# Mutations in a nanobody designed against the signal recognition particle 19 kDa protein

The target was the archaeal signal recognition particle 19 kDa protein: MPDKSKIVIWPIYFDAARSRDEGRMVSREYAINEPNLDMIITASIKSGLKPEIEREKKHPKTWHKPEAAGRILVAKKGSKSATLKKIAGSLKMKYKKQATGKRG

The starting nanobody, numbered sequentially along its chain, was: QVQLVQSGGGLVQAGGSLRLSCAASVRMSNIFIMGWYRQAPGKQRELVADISYDGGLDYADSGKGRFTISRDNAKNTVYLQMNRLKPEDTAVYYCHAYIDTRPVEEAWGQGTQVTVSS

All structures and binding effects described here were computed, and none was measured.

Round 1. The starting nanobody, the first template, received two mutations: glycine 56 to serine and aspartate 100 to asparagine. Gly56 had grazed target Lys94, and Asp100 had formed a salt bridge with target Arg55. Predicted binding was essentially unchanged, and the template was kept. Ser56 hydrogen-bonded to Lys94 and binder Arg102 and Val104 gained backbone contacts, perhaps offsetting the lost bridge.

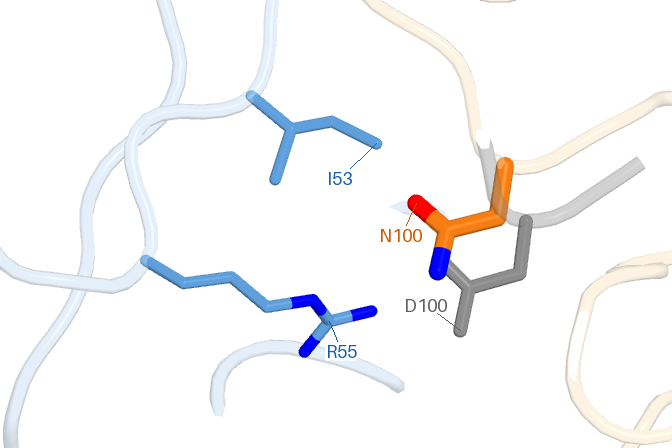
Aspartate 100 to asparagine near target Ile53 and Arg55, with the old side chain gray, the new one orange and target residues blue. Dashes in these pictures mark polar contacts in a single prediction; a bond that most other predictions lack is treated as absent in the text.

Round 2. Isoleucine 33 was changed to threonine, tyrosine 53 to histidine and threonine 101 to valine. Ile33 had packed against target Thr42, Ile45 and Lys46, Tyr53 had met target Asp38, and Thr101 had brushed target Ile53. The mutations were predicted to destabilize the complex greatly, leaving no reliable pose. Losing hydrophobic bulk at position 33 was one possible cause.

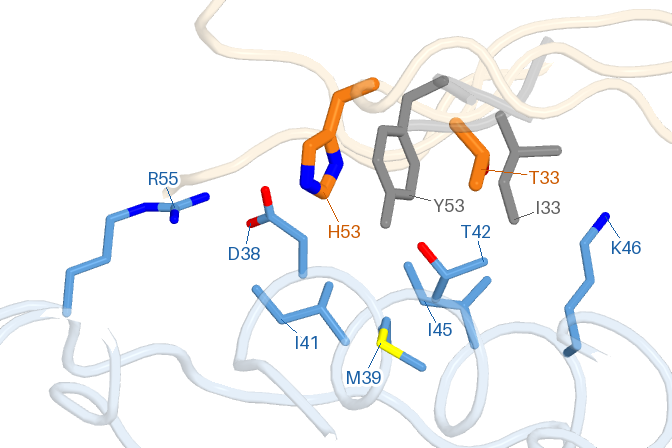
The mutations at positions 33 and 53, with target Asp38, Thr42, Ile45 and Lys46.

Round 3. Phenylalanine 32 became leucine, serine 52 threonine and aspartate 58 glutamate. On the target, Phe32 had contacted Ile41 and Ile53, Ser52 had hydrogen-bonded to Lys94, and Asp58 had paired with Lys46. Predicted binding improved, and this variant became the template. In a shifted pose, Leu32 also reached target Ile45, Thr52 packed on target Thr42 and Glu58 kept the salt bridge. Better nonpolar packing may have outweighed the loss of binder Asp54's bridge to Lys94.

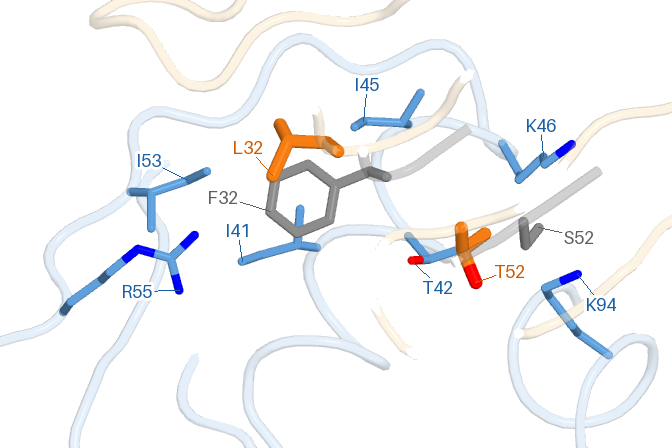
Phenylalanine 32 to leucine and serine 52 to threonine, with target Ile41, Thr42, Ile45, Ile53 and Lys94.

Round 4. Leucine 32, lying against the target's isoleucines, and arginine 102, which touched target Glu52 and hydrogen-bonded to the target Ile53 backbone, were each mutated to tyrosine. Predicted binding was much weaker, and no dependable pose emerged. A hydroxyl among nonpolar side chains, or the loss of positive charge beside Glu52, could have been responsible.

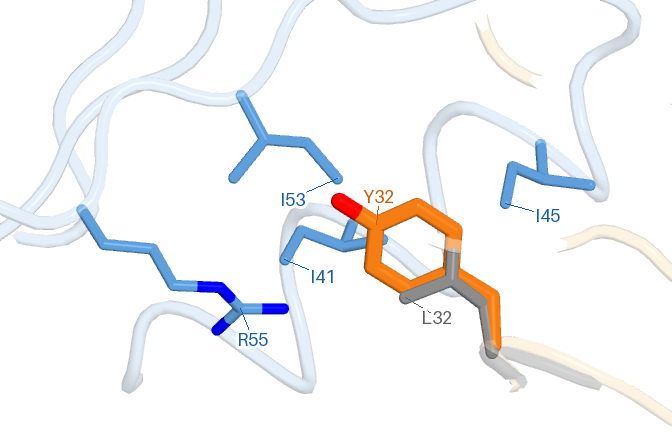
Leucine 32 to tyrosine, overlaid on the template's pose, with target Ile41, Ile45 and Ile53.

Round 5. The mutations were threonine 52 to valine, aspartate 54 to glutamate, glycine 56 to aspartate and proline 103 to arginine. Thr52 had rested on target Thr42, while the others had only skimmed the target: Asp54 at Asp38 and Tyr95, Gly56 at Lys94, and Pro103 at Pro51. The modelled interface improved greatly, and all four were carried forward. Arg103 formed a salt bridge with target Glu52, and binder Arg102 bonded backbone to backbone with target Ile53. Val52 and Asp56 made only light contact, and Glu54 lay near the like-charged Asp38, so the gain plausibly came from CDR3 gripping the target's strand.

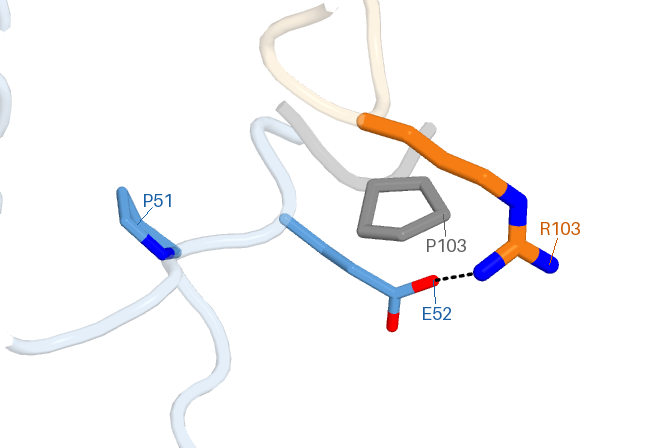
Proline 103 to arginine beside target Pro51 and Glu52.

Round 6. Asparagine 30, which had no steady target contact, became glycine, and glutamate 54, close to target Asp38, returned to aspartate. Predicted binding was stronger, making this the new template. Asp54 formed a salt bridge with target Lys94, binder Ile33 and Tyr53 settled against target Thr42, and Tyr53 also met Asp38. Exchanging repulsion for attraction was the likely reason, although an indirect effect of Gly30 could not be excluded.

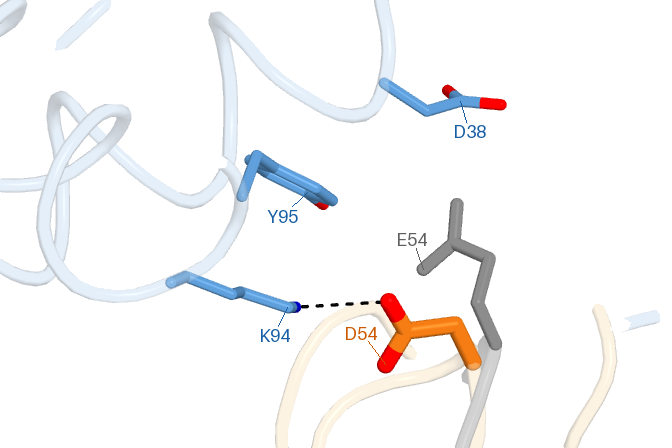
Glutamate 54 to aspartate, with target Asp38, Lys94 and Tyr95.

Round 7. Valine 52 was mutated to threonine, aspartate 56 to serine and leucine 57 to isoleucine. In the template, Val52 packed on target Thr42, Asp56 was salt-bridged to target Lys94, and Leu57 had no lasting contact. Predicted binding stayed about level, so the template stood. Thr52, shaped like valine, preserved the packing, and a hydrogen bond from Ser56 apparently substituted for the bridge.

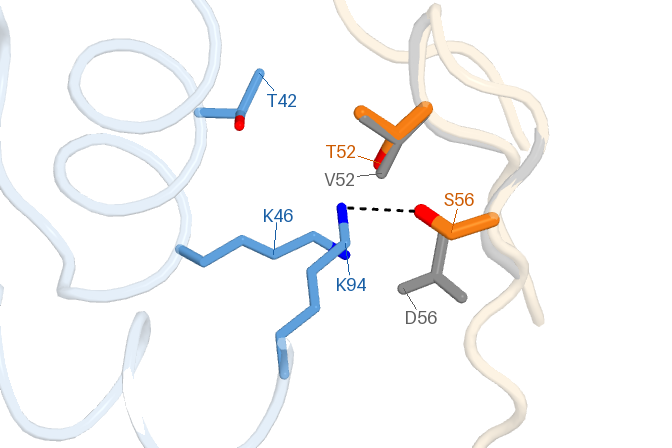
Valine 52 to threonine and aspartate 56 to serine, with target Thr42, Lys46 and Lys94.

Round 8. Aspartate 56 to serine, at the contact with target Lys94, was now paired with methionine 34 to isoleucine, which lay off the interface. The modelled interface neither improved nor deteriorated appreciably, and neither mutation was retained. Ser56 again hydrogen-bonded to Lys94, suggesting that a neutral partner sufficed while binder Asp54 supplied the charge.

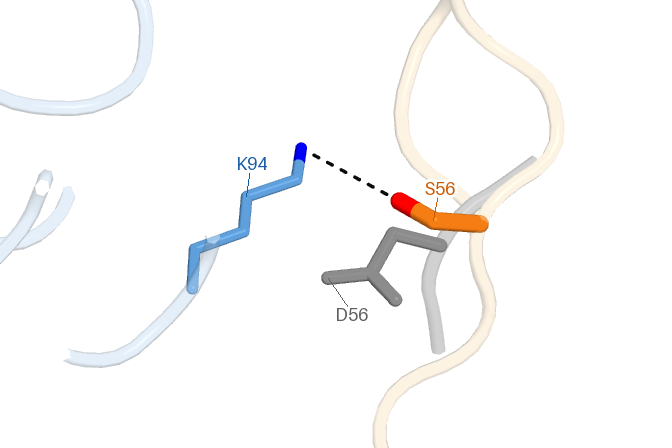
Aspartate 56 to serine beside target Lys94.

Round 9. Tyrosine 53 became lysine, aspartate 54 tyrosine, aspartate 100 methionine and arginine 102 phenylalanine. Tyr53 had covered target Asp38 and Thr42, and the others had formed salt bridges with target Lys94, Arg55 and Glu52, respectively. Predicted binding was sharply reduced. The pose moved, with Lys53 pairing with Asp38, Tyr54 lying on target Met39 and Tyr95, Met100 packing around target Ile53, and Phe102 losing contact. The new contacts seemed a poor exchange for the charge pairs and backbone bond.

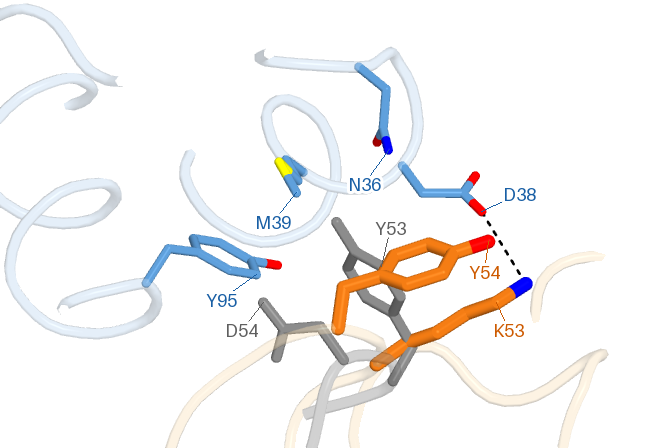
Tyrosine 53 to lysine and aspartate 54 to tyrosine, with the template overlaid on the new pose near target Asp38, Met39 and Tyr95.

Round 10. Tyrosine 53 was changed to phenylalanine, aspartate 56 to glycine, aspartate 100 to threonine and threonine 101 to aspartate. On the target, the originals had touched Asp38 and Thr42, Lys94, Arg55 and, faintly, Ile53, respectively. The modelled interface deteriorated. Phe53 traded Thr42 for target Met39, Gly56 scarcely reached Lys94, Thr100 hydrogen-bonded to Arg55, and Asp101 made little contact. Binder Arg102 also lost its bridge to target Glu52, so weaker charge pairing was a likely cause.

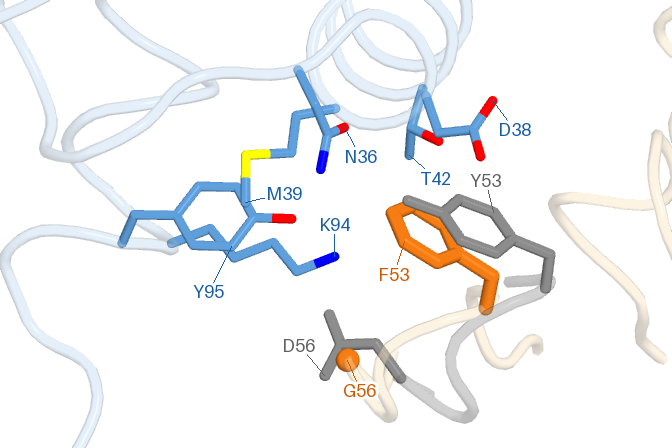
Tyrosine 53 to phenylalanine and aspartate 56 to glycine, with target Asp38, Met39, Thr42 and Lys94.

Round 11. The mutations were aspartate 50 to serine, tyrosine 53 to phenylalanine, aspartate 54 to proline and tyrosine 98 to leucine. The aspartates had paired with target Lys46 and Lys94, and the tyrosines had packed on target Asp38 and Thr42, and on Ile45. Together they were predicted to destabilize the complex severely. Ser50 and Pro54 lost contact and Phe53 only grazed Asp38. Leu98 still met Ile45, but binder Ile33 did not. CDR2 had probably lost much of its hold.

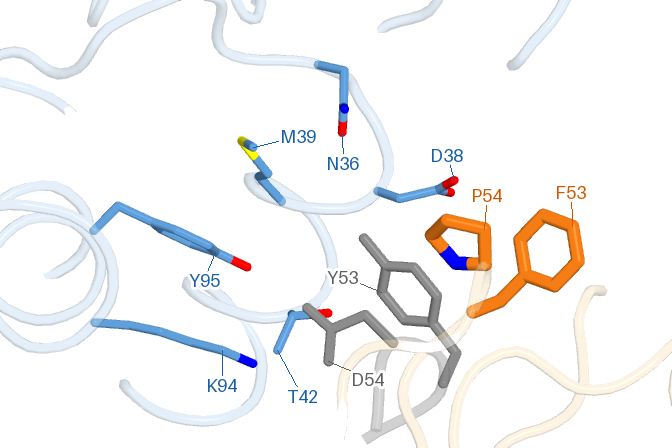
Tyrosine 53 to phenylalanine and aspartate 54 to proline, with target Asp38, Thr42, Lys94 and Tyr95.

Round 12. Leucine 32, against target Ile41, reverted to phenylalanine, and aspartate 100, paired with target Arg55, became threonine. Predicted binding was weaker. Phe32 touched more of the target helix, but binder Ile33 and Tyr53 left target Thr42. Thr100 merely packed on target Ile53, and binder Arg102 lost its bridge to target Glu52. The larger ring may have displaced its neighbors, though the lost charge pairs could equally explain the result.

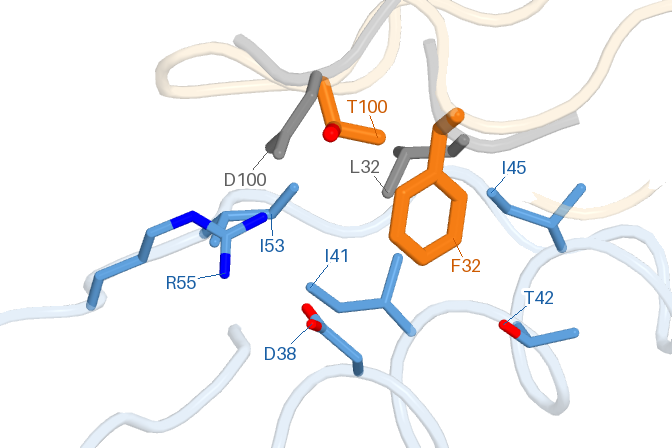
Leucine 32 to phenylalanine and aspartate 100 to threonine, with target Ile41, Thr42, Ile53 and Arg55.

Round 13. Tyrosine 53, on target Asp38 and Thr42, was mutated to histidine, and arginine 103, bridged to target Glu52, to phenylalanine. Predicted binding was about the same, and the template remained. His53 still met Asp38, and Phe103 lay against Glu52. The charge at position 103 thus appeared dispensable, perhaps because binder Arg102 also paired with that glutamate.

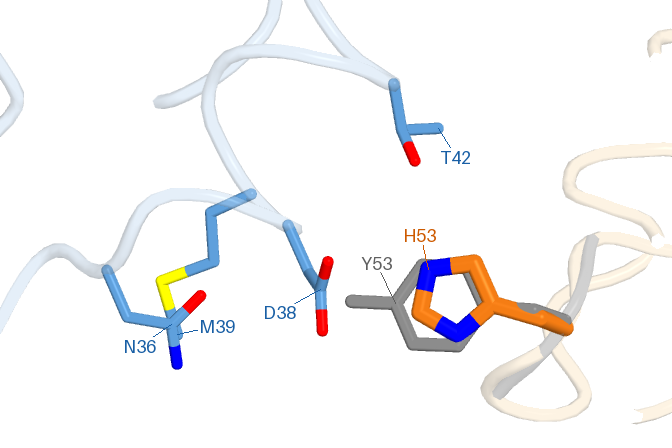
Tyrosine 53 to histidine near target Asp38 and Thr42.

Round 14. Aspartate 54 became asparagine and tyrosine 98 lysine. They had formed a salt bridge with target Lys94 and packed on target Ile45, respectively. Predicted binding was reduced. Asn54 only brushed target Tyr95, Lys98 stayed on Ile45, and binder Ile33 slipped off target Thr42. Either the missing negative charge or a positive one beside a hydrophobic residue could have been costly.

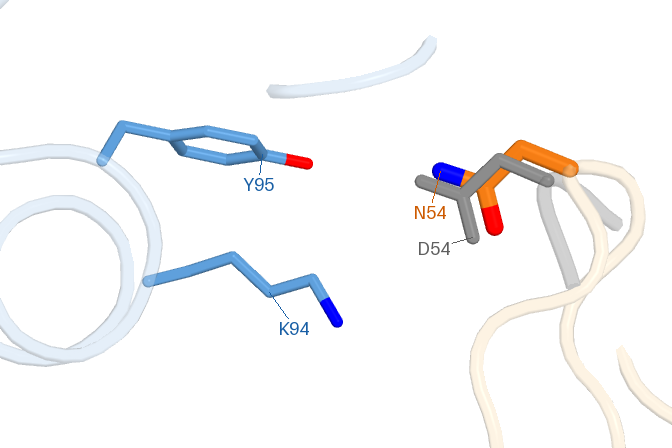
Aspartate 54 to asparagine, with target Lys94 and Tyr95.

Round 15. Arginine 102 was changed to glutamate and arginine 103 to proline. Both had paired with target Glu52, and Arg102 had also bonded to the target Ile53 backbone. The modelled interface deteriorated markedly. Those interactions disappeared, Glu102 sat near target Glu54, Pro103 simply rested on Glu52, and binder Val104 left target Pro51. The acidic strand probably repelled the now negative loop.

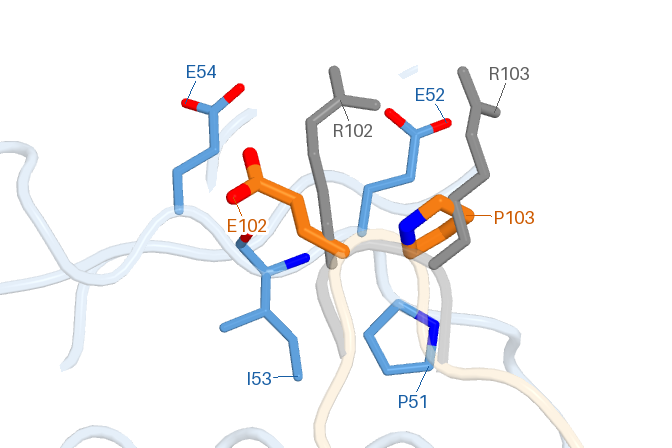
Arginine 102 to glutamate and arginine 103 to proline along target Pro51 to Glu54.

Round 16. Tyrosine 98, on target Ile45, became glycine, and valine 104, on target Pro51 and Ile53, became leucine. Predicted binding fell steeply, and the nanobody could not be placed with confidence. Removing the ring may have left a cavity and loosened CDR3, but the two effects were not separable.

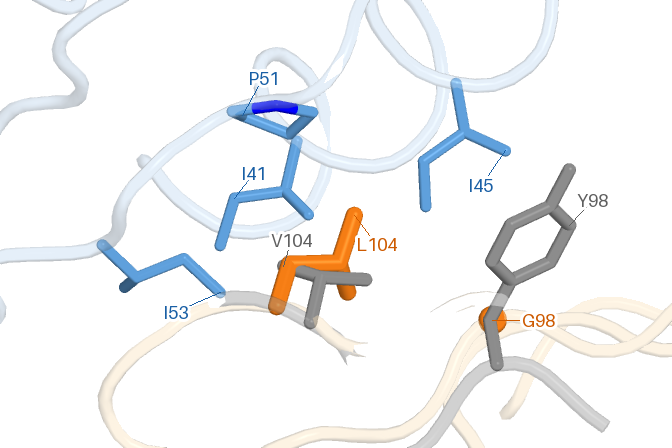
Tyrosine 98 to glycine and valine 104 to leucine, with target Ile45, Pro51 and Ile53.

Round 17. Tyrosine 53 was mutated to phenylalanine, aspartate 100 to proline and valine 104 to isoleucine. Their target partners had been Asp38 and Thr42, Arg55, and Pro51 and Ile53, respectively. The set was predicted to destabilize the complex. Ile104 additionally reached target Ile45, but Phe53 left Thr42 for target Met39, and Pro100 held Arg55 only through its backbone. The extra packing apparently did not repay these losses.

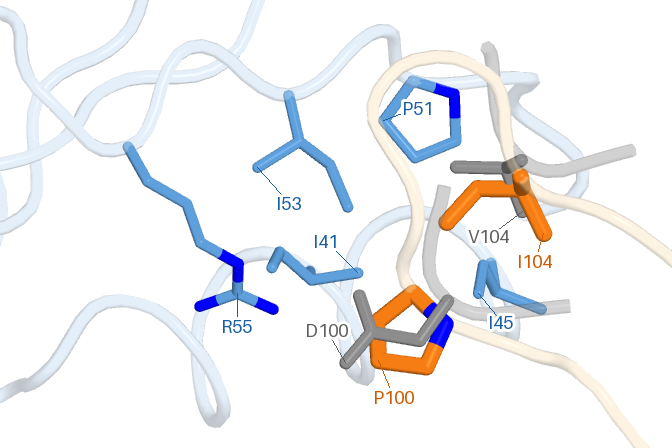
Aspartate 100 to proline and valine 104 to isoleucine, with target Ile45, Pro51, Ile53 and Arg55.

Round 18. Leucine 32 became tyrosine, aspartate 50 serine, threonine 101 proline and arginine 102 methionine. On the target, Leu32 had touched Ile41, Asp50 had paired with Lys46, Thr101 had grazed Ile53, and Arg102 had held Glu52 and the Ile53 backbone. Predicted binding was far weaker, with no trustworthy pose to explain it. As in round 4, Tyr32 coincided with the loss of Arg102, so the cause remained ambiguous.

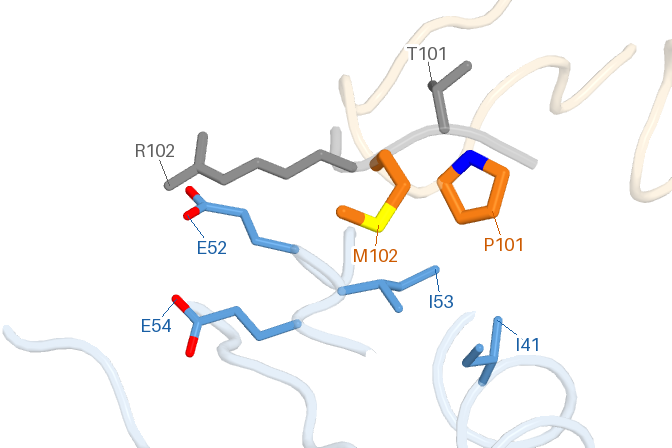
Threonine 101 to proline and arginine 102 to methionine, with target Ile41, Glu52 and Ile53.

Round 19. Aspartate 50, paired with target Lys46, was changed to serine, and arginine 102, which held target Glu52 and the Ile53 backbone, to isoleucine. The modelled interface deteriorated. Ile102 kept the backbone bond, but both salt bridges were gone and binder Ile33 left target Ile45. Backbone pairing seemed unable to compensate.

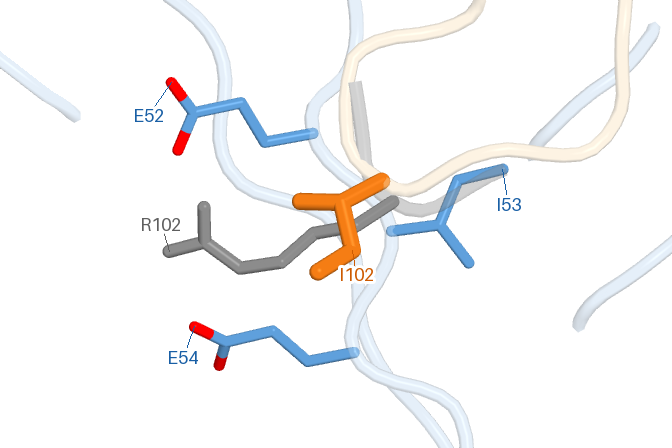
Arginine 102 to isoleucine, with target Glu52, Ile53 and Glu54.

The best design was the round 6 template, with a confidently modelled interface and far stronger predicted binding than the start: QVQLVQSGGGLVQAGGSLRLSCAASVRMSGILIMGWYRQAPGKQRELVADIVYDGDLEYADSGKGRFTISRDNAKNTVYLQMNRLKPEDTAVYYCHAYIDTRRVEEAWGQGTQVTVSS

It differed from the starting nanobody at Gly30, Leu32, Val52, Asp56, Glu58 and Arg103.

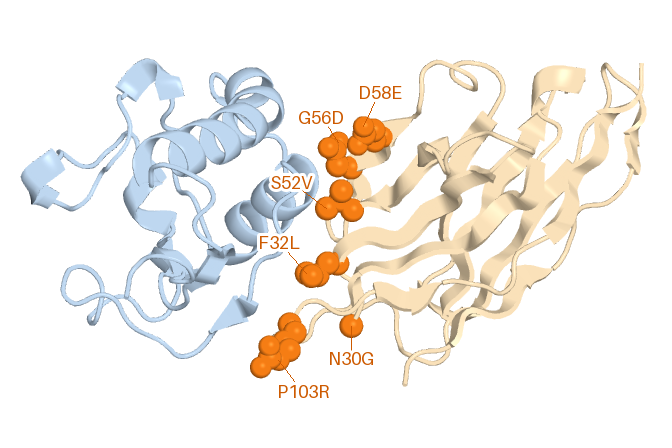
The final complex, with the target pale blue, the binder pale orange and side chains differing from the start as orange spheres.

The predictions favored a nonpolar center flanked by complementary charges. Binder Leu32, Ile33, Val52, Tyr53, Tyr98 and Val104 covered target Ile41, Thr42, Ile45, Pro51 and Ile53. Acidic side chains at binder positions 50 and 58 met target Lys46, those at 54 and 56 met Lys94, and Asp100 met Arg55. At position 54, aspartate appeared to suit better than glutamate, which approached target Asp38. The target's acidic strand favored arginine at binder position 102, which paired with Glu52 and bonded backbone to backbone with Ile53.

The predictions tolerated threonine at binder position 52, histidine at 53, serine at 56 and phenylalanine at 103. They disfavored every variant that replaced Asp50, Tyr98 or Arg102, or that placed tyrosine at 32 or phenylalanine at 53, although these mutations always came with others. Above all, they argued against negative charge beside target Glu52 and Glu54, and against giving up salt bridges for extra nonpolar contact.